# Mutating an antibody Fv against an Enterobacterales immunity protein

The starting design was an antibody Fv seated on a largely helical face of its target, an immunity protein from Enterobacterales. All structures and binding effects described here were computed, and none was measured.

Starting design: VH: EVQLVQSGAEVKKPGESLKISCKGSGYTFTDYIIGWVRQMPGKGLEWMGIIYPEDSEERYSPSFQGQVTISADKSITTAYLQWSSLKASDTAMYYCARSRSFSLIPGRHWGQGTLVTVSS VL: DIVMTQTPLSSPVTLGQPASISCRSSQSLVYNDEYTLLYWLQQRPGQPPRLLIYEASNRLSGVPDRFSGSGAGTDFTLKISRVEAEDVGVYYCMQGLKFQETFGGGTKVEIK

Target: MSIMEKIIQNETVEDVLLAFTPNTAYQGIERMYVRYRFNIVSNRELLFTYQRLIKEAKLAEDEKGHTLKGPNWKEPKFVTDKKYGVE

Backbone model:
Amino acid sequence: MSIMEKIIQNETVEDVLLAFTPNTAYQGIERMYVRYRFNIVSNRELLFTYQRLIKEAKLAEDEKGHTLKGPNWKEPKFVTDKKYGVE
Amino acid sequence: EVQLVQSGAEVKKPGESLKISCKGSGYTFTDYIIGWVRQMPGKGLEWMGIIYPEDSEERYSPSFQGQVTISADKSITTAYLQWSSLKASDTAMYYCARSRSFSLIPGRHWGQGTLVTVSS
Amino acid sequence: DIVMTQTPLSSPVTLGQPASISCRSSQSLVYNDEYTLLYWLQQRPGQPPRLLIYEASNRLSGVPDRFSGSGAGTDFTLKISRVEAEDVGVYYCMQGLKFQETFGGGTKVEIK
């Protein structure tokens, strides 16, 4: 089981999006959920969590639609703790 | 400007293969998904499936699983819809559409359509 | 599967008069008590479909304000307050709650 698969399976959708979408487009993370936890995509949880994080200013988008850290962004605990060895 | 340009109309016989194309331009092709929609003559719209062009991850609606193949070549910003053996019931208009997410709610960006006619 | 049922099948309308199109879903389209995932598309003759209304009542940018969507739960309406010649075409509702997204059967708006 890859490190990404472990993260997708065990961490909250919010924390995965906060950790990875500023470095990877939303569609790239969605693709991982399609592969590893399809129900999160098909029940729309992934999309609406992402939109909520934008609304809460934890994430932001630039004029080209790229995801940025928002003013209220905070590093997820699993990243801070180096739970999987990722930063 | 964003454009999706589809290949031209096709007239085919049952049993023949076919591959139609949808070329995207005016945007970063790998940042969006491409979905395919069938519209049978005089009928409504049906989503067939989608593809993520970055790594060719694809997902089909259940009624189209095993019936068609969706593919993409990101080096030429083109998505494809393919049949190995056409049936008369495949006669329809086929649209490609760009979407930001797996949720198949495309905005303004549809191809112009490719009419496929399959008859003896 | 979520079944989408549209009525009427055809809506002939005098130019400048209102049109009203109904859509009913087989189950509630409310997500998380917050979003109503119902969408309206327009298909003009010889053209691909285009999105008009998202999330039941929000007009997409560039859509004239004579188009309005309403409804919640399972019963939805698209209204055109004053039909113009360019509004001729087929209108579809679509649910976005569950993959695979499904369309209503369509309503043809035409000038009589």

Binder residues are marked HC (heavy chain) or LC (light chain), and unmarked residues belong to the target. Numbering is sequential along each chain and follows no antibody scheme.

In CDR-H2, HC Tyr52 hydrogen-bonded to Glu30, while HC Glu54, HC Asp55 and HC Glu57 gathered around Arg31. In CDR-H3, HC Arg100 paired with Glu61, and HC Phe102 lay against Glu30, Phe38 and Val41. LC Tyr31, LC Tyr35 and LC Leu37 surrounded Phe48, LC Phe99 rested on Phe38 and Ser42, and LC Glu101 paired with Arg44. Each trial was made from, and compared with, the best design so far, called the template.

## Trial 1: HC p.Glu54Asp + HC p.Arg100Thr

The prediction for HC p.Glu54Asp + HC p.Arg100Thr was that binding went down. HC Glu54 had leaned on Arg31. HC Arg100 had formed a salt bridge with Glu61 and hydrogen bonds with Gln27 and the Gly65 backbone. Shorter side chains might have fallen short of their partners, but the mutant could not be placed reliably, and neither mutation could be blamed alone.

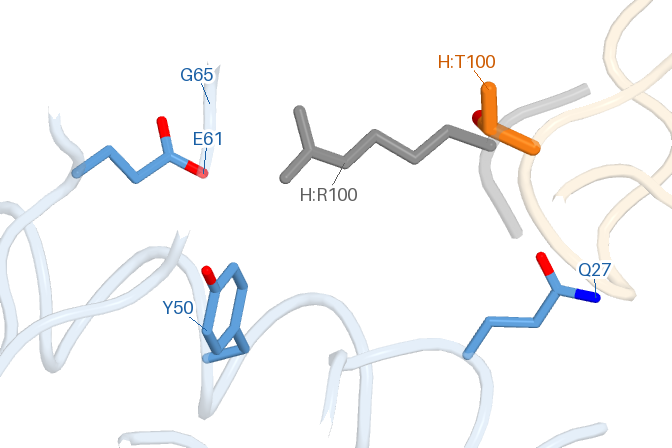
HC p.Arg100Thr is shown with the old side chain gray, the new one orange, and target Gln27, Tyr50, Glu61 and Gly65 blue. Only one of the repeated predictions is pictured each time, with dashes for its possible hydrogen bonds; a bond that most other predictions lack is treated as absent in the text.

## Trial 2: HC p.Arg100Tyr

The HC p.Arg100Tyr form was predicted to grip the target less tightly. Tyrosine put a rigid, neutral ring where a flexible cation had met Glu61. Shape or charge could have mattered, though no dependable model of the complex emerged to distinguish them.

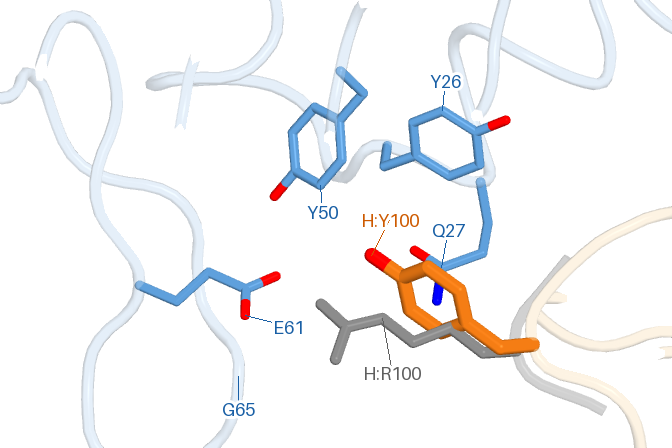
HC p.Arg100Tyr is shown with target Tyr26, Gln27, Tyr50, Glu61 and Gly65.

## Trial 3: LC p.Glu101Pro

Next came LC p.Glu101Pro, which worsened computed binding. Proline removed the charge that had paired with Arg44 and also constrained the backbone. With the mutant's placement uncertain, either explanation was possible.

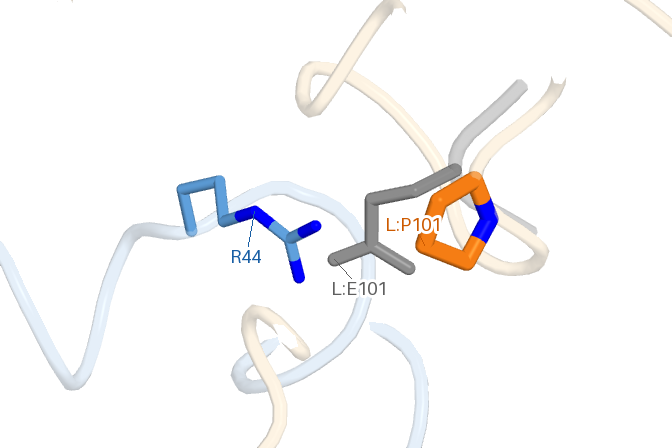
LC p.Glu101Pro is shown with target Arg44.

## Trial 4: HC p.Arg100Ser + LC p.Phe99Ile

The computed verdict on HC p.Arg100Ser + LC p.Phe99Ile was binding essentially unaffected. Serine gave up the arginine's bonds and only grazed Arg44. Isoleucine left Phe38, settled against Ser42 and Arg44, and shared a backbone hydrogen bond with Ser42.

HC Tyr52 and HC Phe102 lost their hydrogen bonds to Glu30, while HC Phe102 reached Tyr26 and Gln27 and HC Leu104 met Phe48. The new packing may have offset the lost polar contacts. The starting design remained the template.

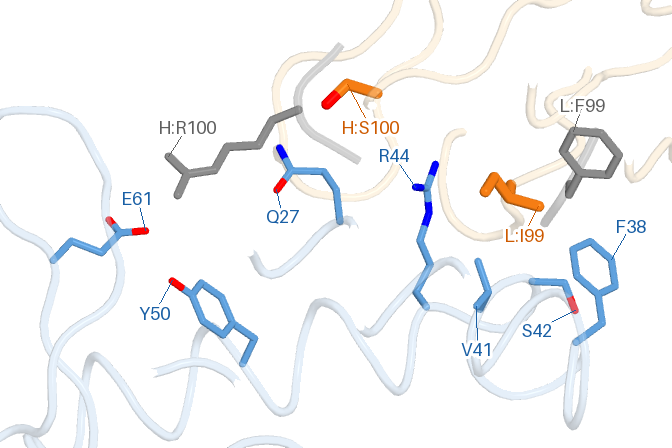
HC p.Arg100Ser + LC p.Phe99Ile is shown with target residues including Gln27, Phe38, Ser42, Arg44 and Glu61.

## Trial 5: HC p.Tyr52Arg

HC p.Tyr52Arg weakened predicted binding. Besides bonding to Glu30, the tyrosine had covered Glu30, Arg31 and Val34. Arginine plausibly lost that ring packing and brought a like charge near Arg31, but the modelled complex was too uncertain to confirm this.

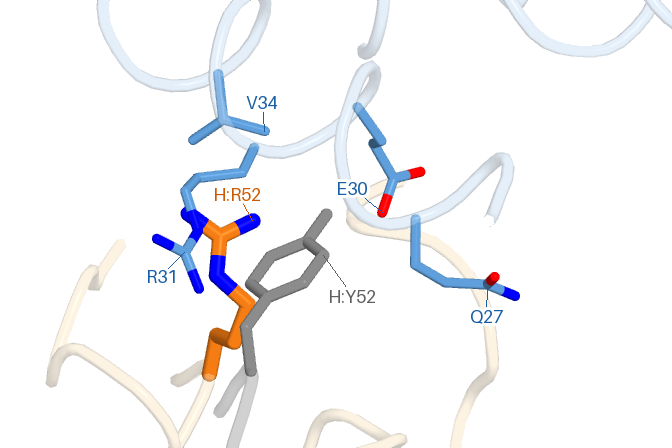
HC p.Tyr52Arg is shown with target Gln27, Glu30, Arg31 and Val34.

## Trial 6: HC p.Asp55Ala + LC p.Phe99Tyr

For HC p.Asp55Ala + LC p.Phe99Tyr, predicted binding was flat. Alanine still touched Arg31 but forfeited salt bridges to Arg31 and Arg35, and tyrosine kept Phe38 while losing Ser42. New hydrogen bonds from HC Thr30 to Gln27 and from HC Asp31 to His66 may have compensated. Neither mutation was kept.

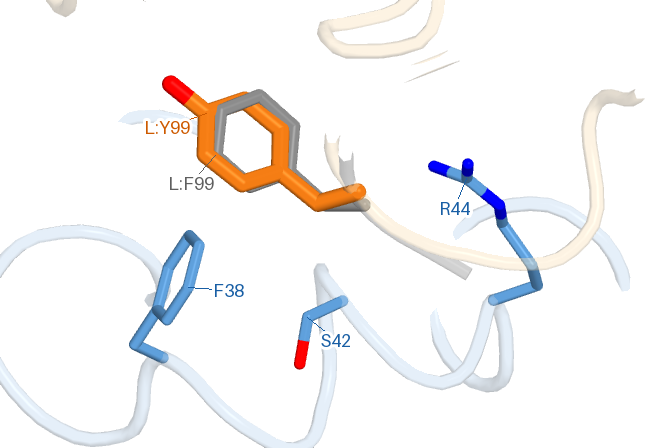
LC p.Phe99Tyr is shown with target Phe38, Ser42 and Arg44.

## Trial 7: HC p.Glu57Leu + HC p.Arg100Lys

The HC p.Glu57Leu + HC p.Arg100Lys form was predicted to hold the target more tightly. Leucine surrendered the salt bridge to Arg35, stayed against Arg31 and added Val34, a natural partner for a nonpolar side chain. In this model, lysine retained only the backbone hydrogen bond to Gln27. Covering Val34 was a plausible source of the gain, although the two mutations were not separated. Both entered the template.

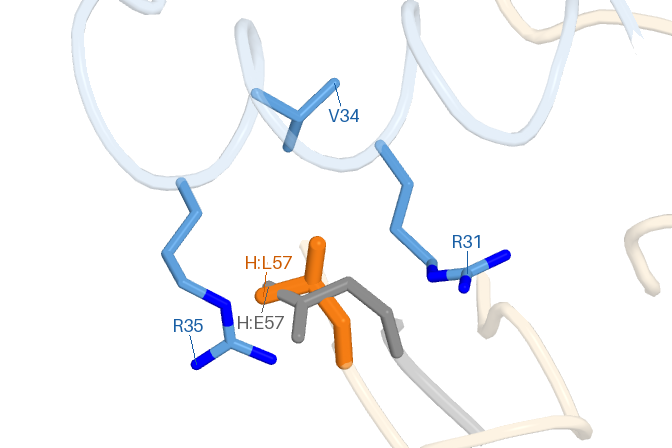
HC p.Glu57Leu is shown with target Arg31, Val34 and Arg35.

## Trial 8: HC p.Ile33Trp

Then came HC p.Ile33Trp, which left computed binding about the same. The isoleucine had made no lasting target contact, whereas tryptophan hydrogen-bonded to Glu30 and lay against Glu30, Arg31 and Val34. However, HC Tyr52 lost its own Glu30 bond and Val34 contact. One ring apparently took over the other's job, and the template stood.

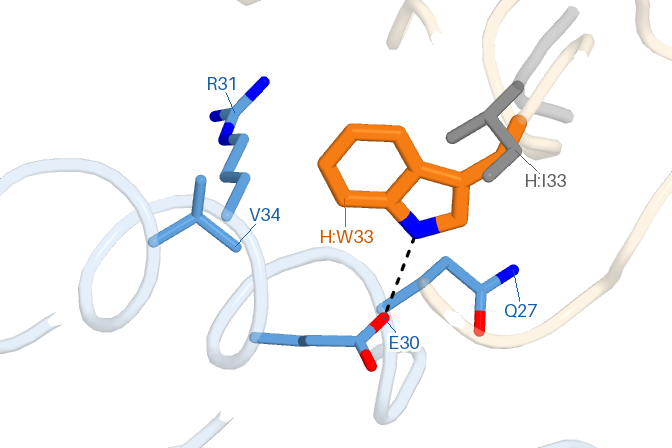
HC p.Ile33Trp is shown with target Gln27, Glu30, Arg31 and Val34.

## Trial 9: HC p.Leu57Gln

The verdict on HC p.Leu57Gln was poorer predicted binding. Glutamine exchanged leucine's packing against Arg31 and Val34 for a hydrogen bond to the Arg31 backbone, and HC Arg59 also lost its packing on Val34. This suggested that nonpolar contact was worth more here than a polar bond, and leucine stayed.

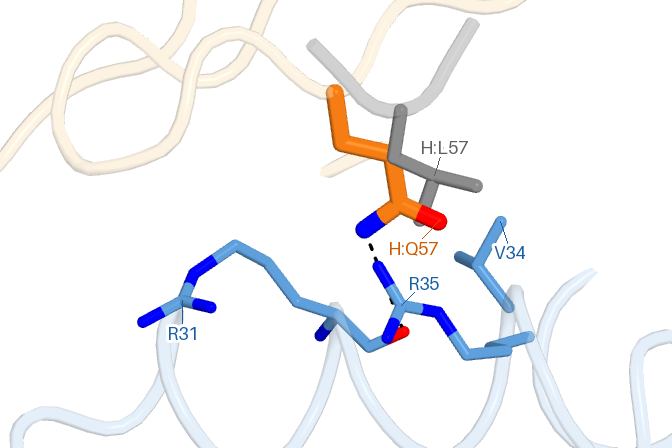
HC p.Leu57Gln is shown with target Arg31, Val34 and Arg35.

## Trial 10: LC p.Phe99Pro

LC p.Phe99Pro left predicted binding roughly unchanged and was not adopted. Proline kept Ser42 but lost Phe38. Elsewhere, HC Thr30 replaced HC Asp31 and HC Lys100 in bonding to Gln27, and HC Tyr32 bonded to the Lys64 backbone. As in trial 4, the ring seemed dispensable.

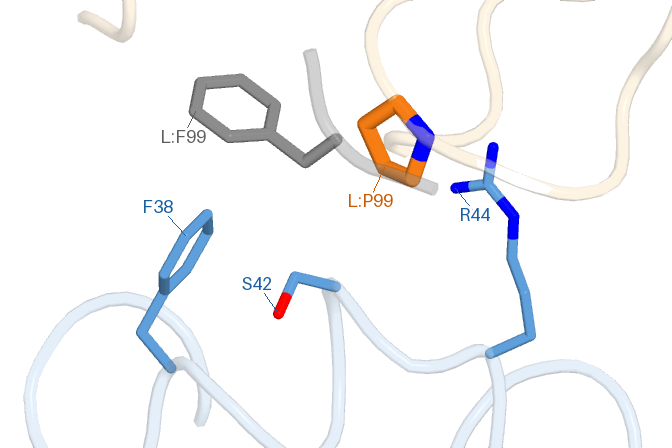
LC p.Phe99Pro is shown with target Phe38, Ser42 and Arg44.

## Trial 11: HC p.Leu104His

The prediction for HC p.Leu104His was that binding stayed level. Histidine reached Tyr26 where leucine had lacked a steady partner, and HC Ser103 gained hydrogen bonds to Glu30. The loss of backbone bonds to Gln27 perhaps cancelled those gains. The template was unchanged.

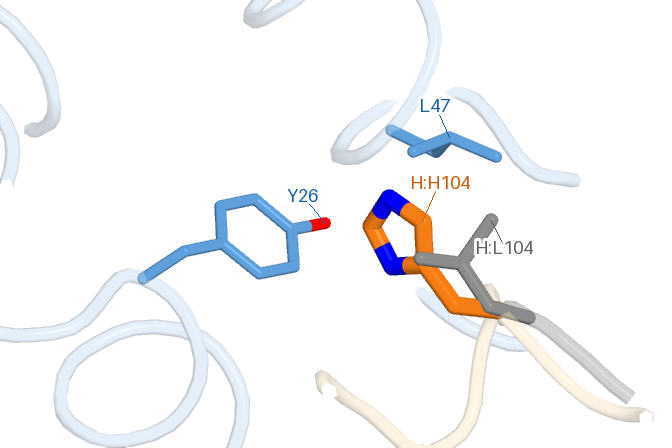
HC p.Leu104His is shown with target Tyr26 and Leu47.

## Trial 12: LC p.Glu101Val

The LC p.Glu101Val form had a looser modelled grip on the target. Valine lost the Arg44 salt bridge and found no stable contact in return. Since valine and proline both fared worse, the missing negative charge became the simplest explanation.

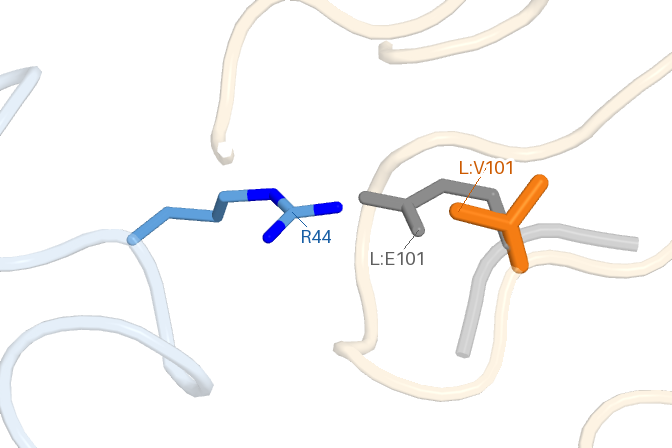
LC p.Glu101Val is shown with target Arg44.

## Trial 13: LC p.Tyr31Lys

LC p.Tyr31Lys, which followed, made little difference to predicted binding. Lysine lost the tyrosine's contact with Arg44 but still lay on Phe48, presumably through its long hydrocarbon stem. LC Phe99 gained a backbone hydrogen bond with Ser42. The template kept its tyrosine.

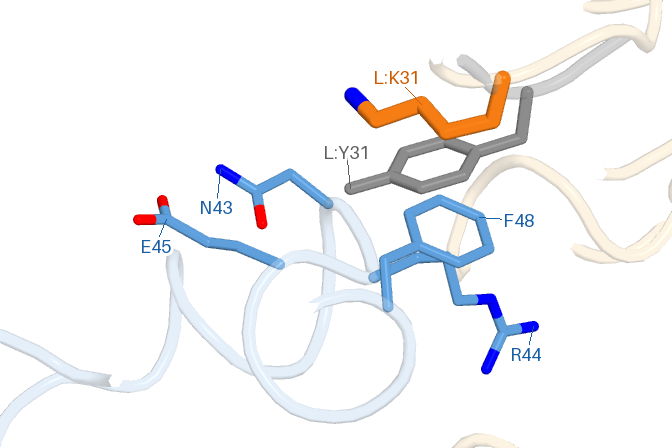
LC p.Tyr31Lys is shown with target Asn43, Arg44, Glu45 and Phe48.

## Trial 14: HC p.Ser101Thr

The result for HC p.Ser101Thr was improved predicted binding. Serine had merely brushed Tyr26 and Glu30, whereas threonine packed against Tyr26. Its extra methyl group probably offered the ring a better surface, outweighing the lost backbone bonds from HC Asp31 and HC Lys100 to Gln27. The mutation joined the template.

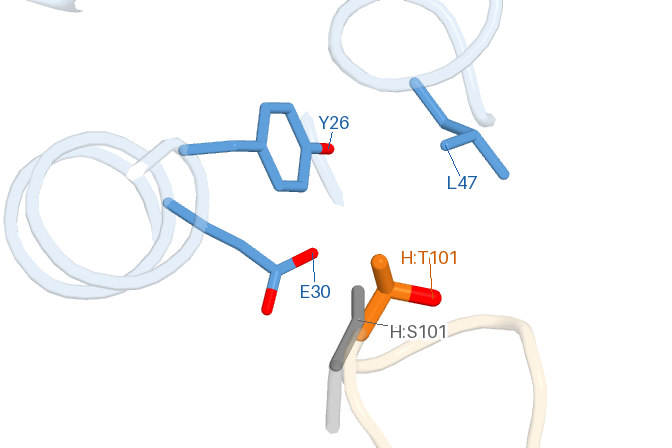
HC p.Ser101Thr is shown with target Tyr26, Glu30 and Leu47.

## Trial 15: LC p.Leu60Ala

LC p.Leu60Ala strengthened predicted binding and was carried forward. Neither side chain at this CDR-L2 position made steady contact with the target. Elsewhere, HC Asp31 gained packing on His66 and HC Tyr32 bonded to the Lys64 backbone, while LC Glu34 lost a salt bridge to Lys55. These indirect shifts did not clearly explain the gain.

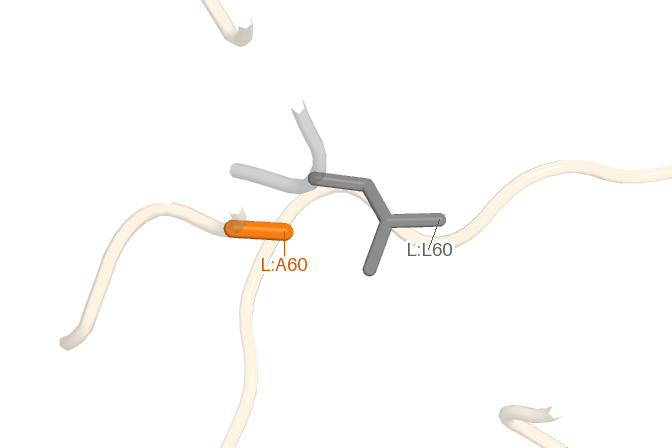
LC p.Leu60Ala is shown with no target residue near enough to draw.

## Trial 16: HC p.Asp31Leu

For HC p.Asp31Leu, computed binding went down. The CDR-H1 aspartate had touched Ala25 and His66 and hydrogen-bonded to the latter. Leucine kept only the His66 packing, suggesting that this site favored a small hydrogen-bond acceptor.

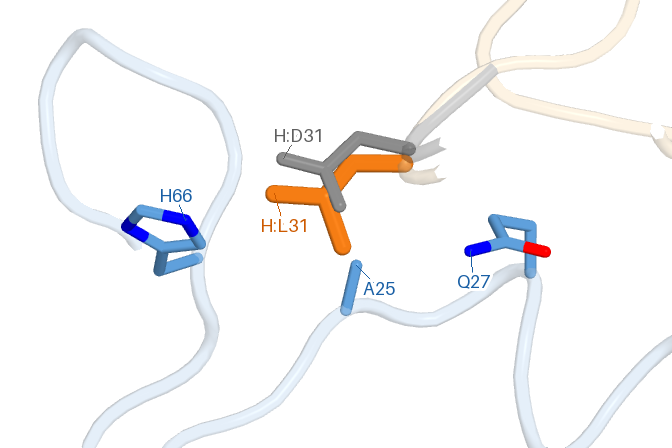
HC p.Asp31Leu is shown with target Ala25, Gln27 and His66.

## Trial 17: HC p.Phe102Trp

The HC p.Phe102Trp form was predicted to grip far less tightly. Tryptophan preserved the backbone bond to Glu30 and the packing against Val34, Phe38 and Val41, and only HC Asp31's packing on His66 disappeared. The contacts did not account for so large a drop, though the bulkier ring may have fitted poorly against the helix.

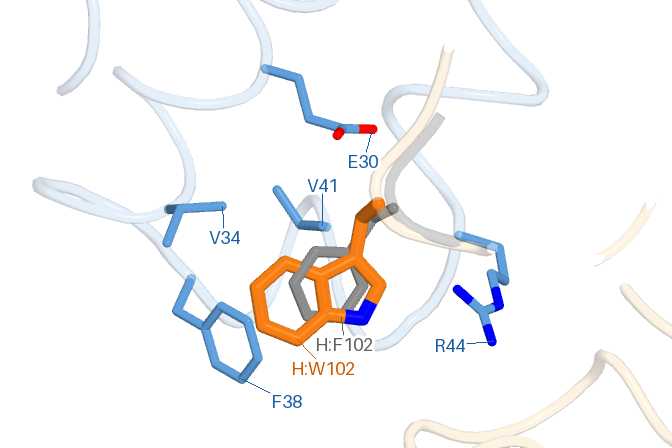
HC p.Phe102Trp is shown with target Glu30, Val34, Phe38, Val41 and Arg44.

## Trial 18: HC p.Ile33Tyr

Next came HC p.Ile33Tyr, which greatly worsened predicted binding. Unlike isoleucine, tyrosine touched and hydrogen-bonded to Glu30. However, HC Thr30 lost its bond to Gln27, and HC Asp31 lost its Ala25 contact and His66 bond. Tyrosine may have displaced CDR-H1. Bulk alone was an incomplete explanation, because an earlier template had tolerated tryptophan here.

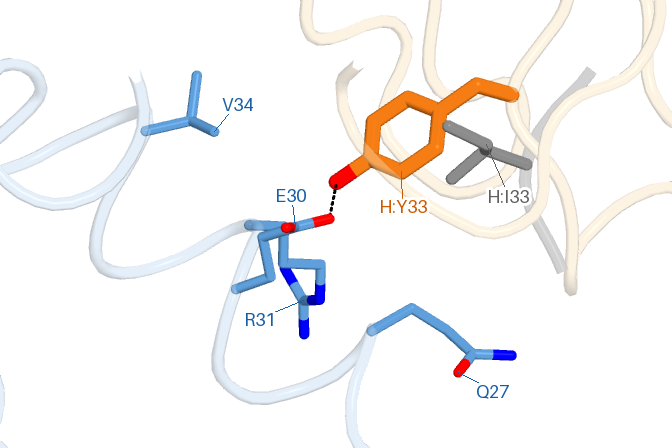
HC p.Ile33Tyr is shown with target Gln27, Glu30, Arg31 and Val34.

## HC p.Glu57Leu + HC p.Arg100Lys + HC p.Ser101Thr + LC p.Leu60Ala

The best design was the template from trial 15, carrying these four mutations. It was predicted to bind far better than the start, with moderate confidence in the modelled interface.

Final design: VH: EVQLVQSGAEVKKPGESLKISCKGSGYTFTDYIIGWVRQMPGKGLEWMGIIYPEDSLERYSPSFQGQVTISADKSITTAYLQWSSLKASDTAMYYCARSKTFSLIPGRHWGQGTLVTVSS VL: DIVMTQTPLSSPVTLGQPASISCRSSQSLVYNDEYTLLYWLQQRPGQPPRLLIYEASNRASGVPDRFSGSGAGTDFTLKISRVEAEDVGVYYCMQGLKFQETFGGGTKVEIK

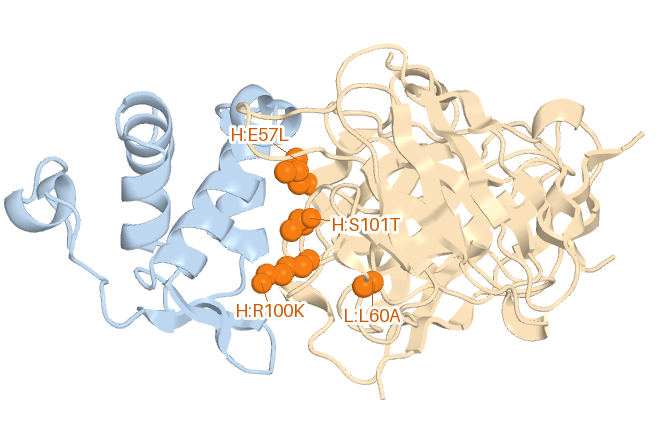
The whole final complex is shown with the target pale blue, the binder pale orange and the side chains that differ from the start as orange spheres.

## What the predictions favored

Along the target helix, the predictions favored well-sized aromatic and nonpolar groups: HC Tyr52 and HC Leu57 over Arg31 and Val34, HC Phe102 against Val34, Phe38 and Val41, and the methyl-bearing HC Thr101 at Tyr26. CDR-L1 supplied packing around Phe48.

Around that core, they favored acidic side chains at LC Glu101 for Arg44 and at HC Asp31 for His66. In the final model, HC Glu54 and HC Asp55 paired with Arg31, and HC Lys100 with Glu61, although the charges at HC positions 55 and 100 could each be lost in a double mutant without net cost. LC positions 31 and 99 and HC position 104 tolerated the changes tried, and alanine was preferred at LC position 60 for unclear reasons.

The predictions argued most strongly against tryptophan at HC position 102 and tyrosine at HC position 33. They also disfavored removing the acid from LC position 101 or HC position 31, and placing arginine at HC position 52, glutamine at HC position 57 or tyrosine at HC position 100. An added hydrogen bond was no assurance of better computed binding when existing contacts were lost along with it.